# Designing a minibinder against a HEPN domain protein

A phenylalanine on a target helix sits at the centre of this site, ringed by other hydrophobic side chains and a few charged ones. The target is a HEPN domain-containing protein from Actinomycetes, possibly just one domain of it, and the binder has 81 residues.

Target sequence: MTRRAARFVDRRSTIRKQLAEIDSIILLAGETDELVARGYLEQFAVVRLSGFIESSVGHMVHGYLEENAAYRVRSFGKRQTERLPSMSPENLEQLVSSFDSDWAATLTEYLARDENRQTLSNLIGARHALAHGSATNVSGSLLRQYHRVAESIVQLLEDMFLPLKKA

Starting design: YDDEYSEIAEELYEAALKVIKKALKVKNGDGEVIRALQIAIVLAKMLADSDPDSGLKDVEIDLIRKIIKVLFKKVEKKAKK

This is the structural model for those sequences.
Amino acid sequence: MTRRAARFVDRRSTIRKQLAEIDSIILLAGETDELVARGYLEQFAVVRLSGFIESSVGHMVHGYLEENAAYRVRSFGKRQTERLPSMSPENLEQLVSSFDSDWAATLTEYLARDENRQTLSNLIGARHALAHGSATNVSGSLLRQYHRVAESIVQLLEDMFLPLKKA
Amino acid sequence: YDDEYSEIAEELYEAALKVIKKALKVKNGDGEVIRALQIAIVLAKMLADSDPDSGLKDVEIDLIRKIIKVLFKKVEKKAKK
């Protein structure tokens, strides 16, 4: 395994660890009979899923820069992406397009399928509502939809930014 | 600010540990106590592993506090005096 491939495996592993922690929260929420605690856990899962997308994109951008950018460009690029915006569909498309227009087209095609754009937009909106103190009802089925979209988007982007196979 | 969030993360971690310690002392722990223990362990692990540079968002701090408070009350009620 090349050093590049090993570093990408490490970053992918970190991303998967974070997702596994969120899976645990969602599972425990579903097994919790007490409604107040269950509600808070469901809200926490929304916040953590939104943060997972943001954190994962950060790992992917930094991993890509580490392998592909000259020293000073890498340093600049890492600073420019140190604090990412919420990963709404529009923000994610803009970020990906800044790297490669074909990657952005692939992302847009994914977002056009299976209500993925609306589901991602709703996840980001729900996180925003929670941050402003608004009550947001989150069902177990909605959480599973959010989880599915978060996982699939990150997997799609991992293949772009952290490829394990040489072209 | 990183220092302020580090103090808050330590506070929340210690609060999660209090839930764990109390839950482990309950005789014949039922499903509610076991669930509270599992949740508190997940929260404690997250707080111990958190990156100081990333910090916790305000909304996360608020939710963790609310969760820990509910869990502790539940475990305390199940513990016989």

At the start, binder L43, M46, E60, L63, I64 and I67 surround that phenylalanine, target F44. Every structure and outcome here is computed, and none is confirmed by experiment. Replacements are always in the binder, and each step is made from, and compared with, the best design so far.

## Step 1: E60D+K74L

Q: Is E60D+K74L bad news for predicted binding?

A: No, it is good news, and both replacements carry forward. On helix 3, the shorter D60 gives up target V47 but keeps target F44 and the salt bridge to target R48. L74 touches target E34, as the lysine did. With no new contact, the gain has no obvious cause.

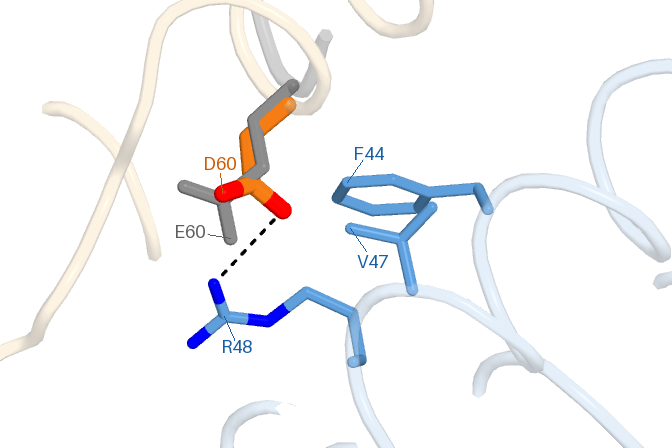
Close-up of E60D, with the old side chain gray, the new one orange, and target F44, V47 and R48 blue. Throughout, dashed lines are the polar contacts of just the one model drawn; a bond that most other predictions lack is treated as absent in the text.

## Step 2: E32Q+V42N+K57G+L71P

Q: In the model, does E32Q+V42N+K57G+L71P hold the target as well as before?

A: No, far less well, and no reliable pose emerges. The old side chains make at most light contact, with V42 grazing target I25 and L28. Asparagine may suit that hydrophobic patch poorly, and proline may disrupt helix 3.

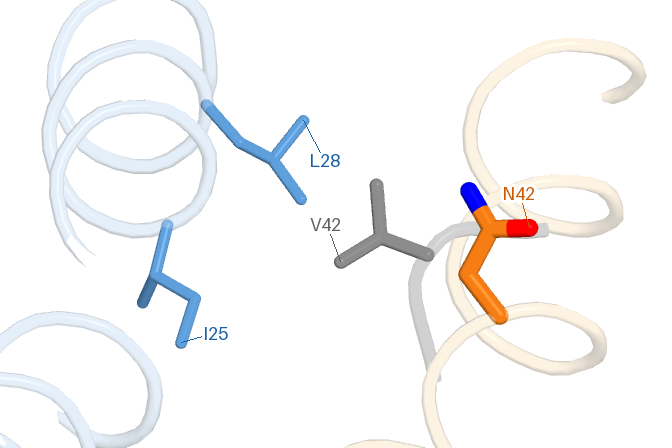
Close-up of V42N with target I25 and L28.

## Step 3: R35K+S54T+K57F+K66M

Q: Can I order R35K+S54T+K57F+K66M without expecting to lose binding?

A: No, predicted binding drops sharply. On helix 2, R35 makes a salt bridge and a backbone hydrogen bond with target E31 and touches target T32. K35 merely rests against target E31. Loop residues T54 and F57 stay marginal, and M66 keeps target Y40. The lost polar bonds are a plausible cause, though nothing isolates them.

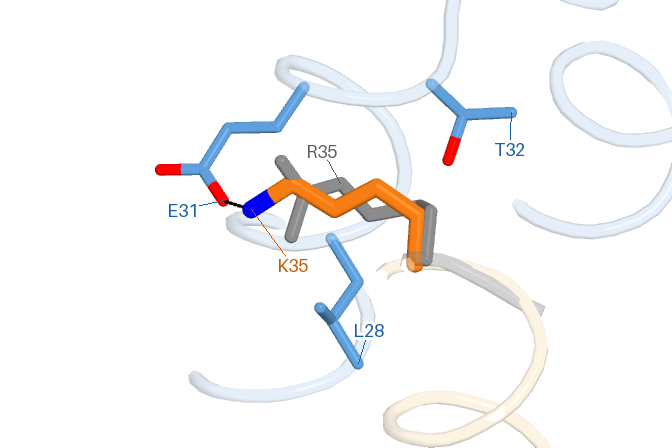
Close-up of R35K with target L28, E31 and T32.

## Step 4: S6R+G55S+L63F+K73P

Q: Does S6R+G55S+L63F+K73P lose or gain predicted affinity?

A: It loses a great deal. L63 lies against target Q43 and F44, and F63 adds target Y40 and V47. However, binder V59 loses target L130, and binder L74 loses target E34. R6, S55 and P73 make no lasting contact. The ring may crowd the interface, or the proline may distort helix 3.

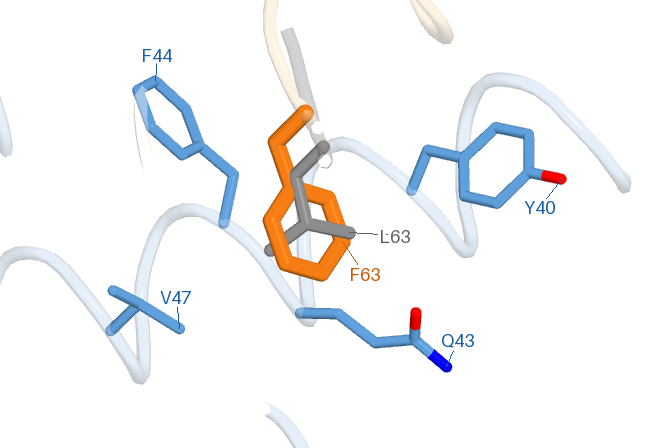
Close-up of L63F with target Y40, Q43, F44 and V47.

## Step 5: S54D+V70Y

Q: Would you expect S54D+V70Y to loosen the binder's hold?

A: Yes, the modelled hold is much looser. V70 on helix 3 fits against target A37 and Y40. Y70 leaves that tyrosine, reaches target L41 and hydrogen-bonds to target T32, while D54 pairs with target R83. The binder shifts, separating its R35 from target E31 and its Q38 from target L28. Tyrosine may be too bulky here.

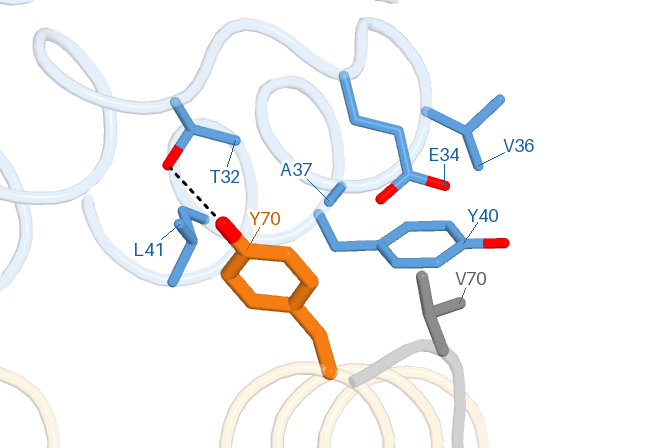
Close-up of V70Y with target T32, E34, V36, A37, Y40 and L41.

## Step 6: E32L+L56V

Q: Is E32L+L56V bad news for predicted binding?

A: Yes, very bad, and the model cannot place the binder with confidence. E32 on helix 2 has no stable target contact to lose, and loop residue L56 only brushes target R48. The contacts leave this drop unexplained.

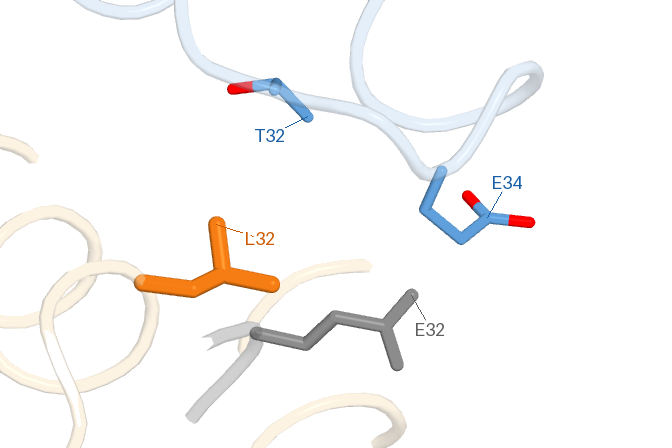
Close-up of E32L with target T32 and E34.

## Step 7: E32I+I39T

Q: Is E32I+I39T predicted to hold on as well as before?

A: No, it holds far less well. I32 now touches target E31, and position 39 on helix 2 trades target L28 and L41 for I25. The binder moves, with its R35 leaving target E31 and its Q38 leaving target L28. A hydrophobic residue at 32 may encourage this displacement, but the two effects cannot be separated.

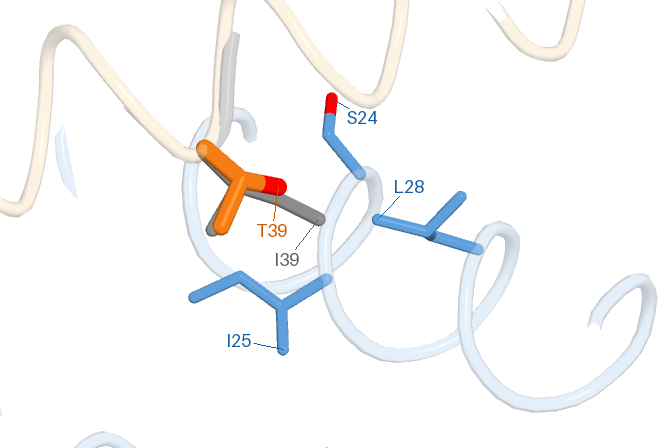
Close-up of I39T with target S24, I25 and L28, the old binder laid onto the new pose.

## Step 8: Q38M+M46Y

Q: Can I order Q38M+M46Y and expect binding to hold up?

A: No, predicted binding falls steeply. On helix 2, M38 keeps the glutamine's contact with target L28. M46 spans target E21, I25, F44 and R48, whereas Y46 reaches only F44 and R48. A flexible methionine probably fits this space better than a rigid ring.

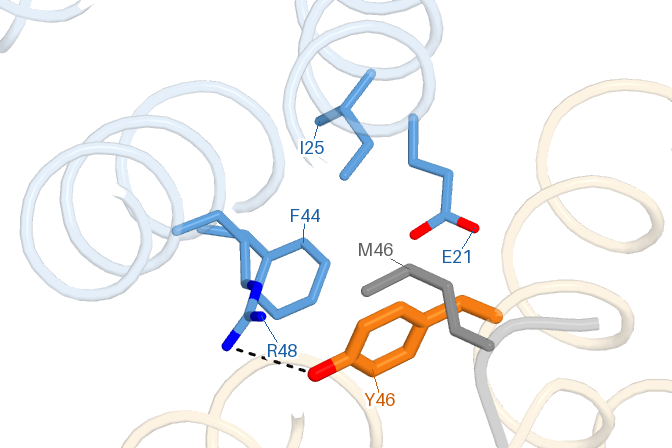
Close-up of M46Y with target E21, I25, F44 and R48.

## Step 9: E32Y+I39D+K57P+K66E

Q: Does predicted affinity rise or fall with E32Y+I39D+K57P+K66E?

A: It falls a long way, leaving no dependable pose. D39 puts a charge where isoleucine meets target L28 and L41, which is likely costly. Any effect of Y32, the loop proline or the charge reversal beside target Y40 is mixed in.

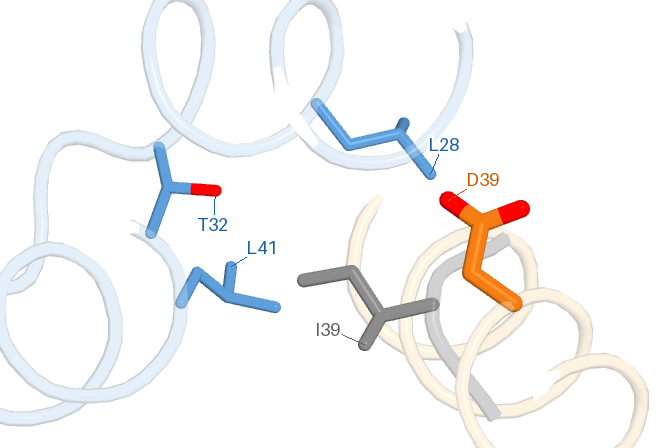
Close-up of I39D with target L28, T32 and L41, the variant laid onto the earlier design's pose.

## Step 10: R35Q+L63I+K66A+L74M

Q: Would you expect R35Q+L63I+K66A+L74M to loosen the hold?

A: Yes, it loosens in the model. Q35 keeps the backbone hydrogen bond to target E31 and adds bonds to target D33, but cannot form a salt bridge. I63 adds target Y40, while A66 and M74 keep their partners. Binder Q38 loses target L28. That loss or the missing charge may outweigh the additions.

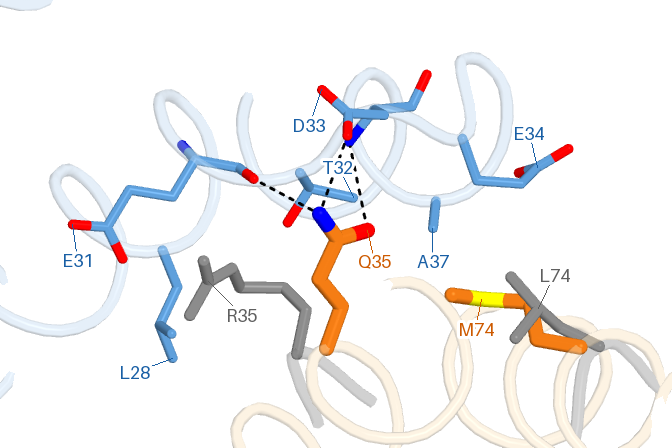
Close-up of R35Q+L74M with target L28, E31, T32, D33, E34 and A37.

## Step 11: I39V+V42A+I64M+L74I

Q: Is I39V+V42A+I64M+L74I bad news for modelled binding?

A: Yes, very bad. The binder slides: V39 exchanges target L28 and L41 for S24, I25 and F44, A42 meets target E21, and I74 moves to target L28. M64 loses the isoleucine's contact with target F44. Smaller side chains on helix 2 may no longer keep it in register.

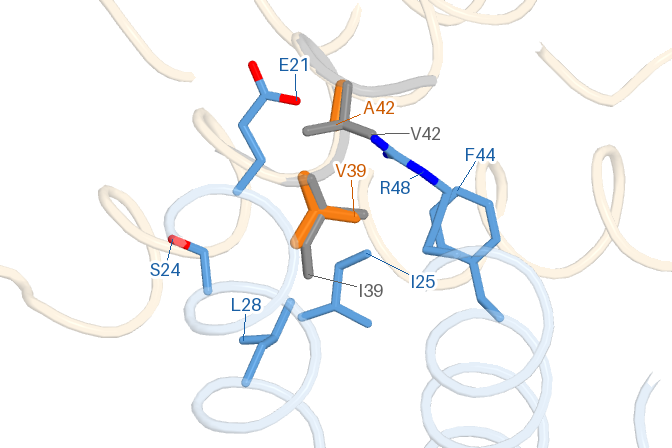
Close-up of I39V+V42A with target E21, S24, I25, L28, F44 and R48, the old binder laid onto the new pose.

## Step 12: G55D+V59W

Q: Does G55D+V59W keep its predicted hold on the target?

A: No, it holds much less well. V59 on helix 3 nestles among target V47, L130 and A131. W59 keeps only V47 of these and reaches target R127, suggesting it is too large for the niche. D55 still just skims target R48, though losing glycine could strain the loop.

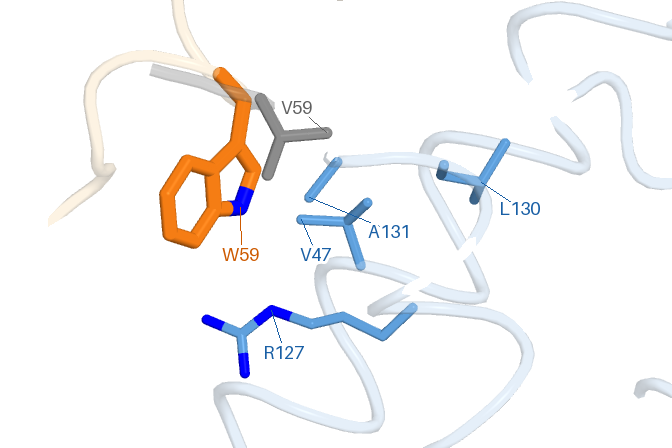
Close-up of V59W with target V47, R127, L130 and A131.

## Step 13: R35M+V59T+I64T+I67V

Q: Can I order R35M+V59T+I64T+I67V without worrying about predicted binding?

A: No, expect a large drop. M35 trades arginine's bonds to target E31 for contact with target L27 and L28. T59 keeps only target A131, T64 loses target F44, and V67 loses target L41. The pose moves, plausibly because a polar anchor and the hydrophobic face of helix 3 are eroded together.

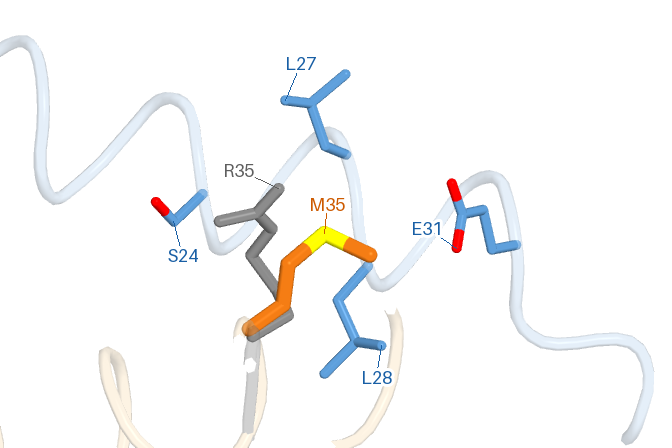
Close-up of R35M with target S24, L27, L28 and E31, the old binder laid onto the new pose.

## Step 14: E32Y+R35Y+D60A+L63F

Q: Does E32Y+R35Y+D60A+L63F lose or gain computed affinity?

A: It loses heavily, and its placement is uncertain. Y35 and A60 remove the charges that pair with target E31 and R48. F63 adds bulk beside target F44, and position 32 again loses its acid. Any of these could contribute.

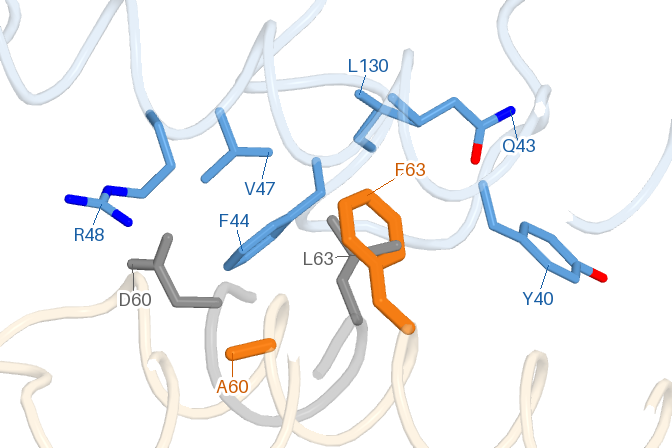
Close-up of L63F+D60A with target Y40, Q43, F44, V47, R48 and L130.

## Step 15: K27P+I39T+V42L+K57S

Q: Would you expect K27P+I39T+V42L+K57S to loosen the hold?

A: No, the predicted hold tightens, and all four replacements carry forward. V42 only grazes target I25 and L28, but L42 settles against both and against target S24. T39 keeps target L41 and gives up L28. In the loop, S57 hydrogen-bonds to target R127, replacing a like-charged lysine, while P27 makes no stable target contact.

I39T also appears in step 7, so its value may depend on its neighbours, with L42 perhaps covering what threonine leaves open. No single replacement can be credited.

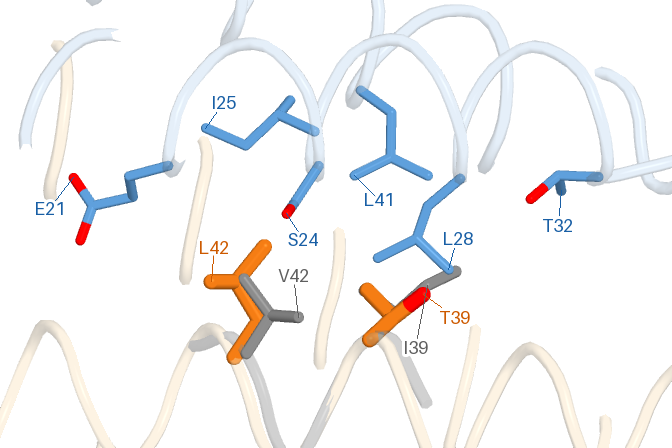
Close-up of V42L+I39T with target E21, S24, I25, L28, T32 and L41.

## Step 16: G31K+E32D

Q: Is G31K+E32D bad news for predicted binding?

A: It is neither good nor bad, and the pair is not kept. On helix 2, K31 gains a salt bridge to target D33 where glycine had no contact. D32 stays near that same acid, as E32 does. The added bridge brings no clear benefit, perhaps because it lies at the exposed rim.

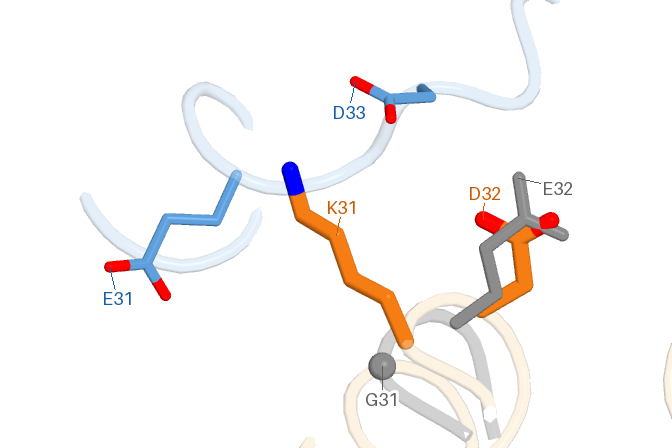
Close-up of E32D+G31K with target E31 and D33.

## The resulting design

The best design overall comes from step 15. It carries K27P+I39T+V42L+K57S+E60D+K74L, is predicted to bind better than the start, and has a confidently modelled interface.

Final sequence: YDDEYSEIAEELYEAALKVIKKALKVPNGDGEVIRALQTAILLAKMLADSDPDSGLSDVDIDLIRKIIKVLFKLVEKKAKK

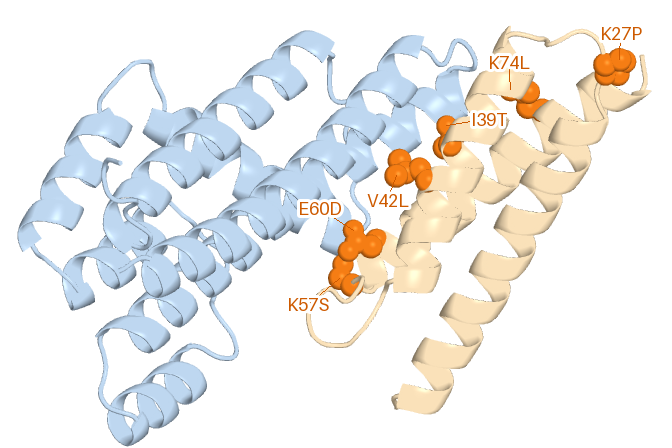
The whole final complex, with the target pale blue, the binder pale orange, and side chains that differ from the start as orange spheres.

## What this target wants

The predictions favor medium-sized hydrophobic side chains around target F44 and Y40, supplied by binder L43, M46, L63, I64 and I67. They favor compact valines at binder 59 and 70, and leucine at 42 against target I25 and L28, beside Q38 and T39.

Around this core, they favor an acid at binder 60 for target R48, serine at 57 for target R127, and arginine at 35 near target E31, although its polar bonds are absent from the final model. Binder 32 fares best as an acid, for reasons the contacts do not reveal.

They disfavor variants with aromatic rings at binder 46, 59, 63 or 70, a charge at 39, proline within helix 3, or several interface side chains shortened at once. Since every step combines replacements, these preferences remain inferences.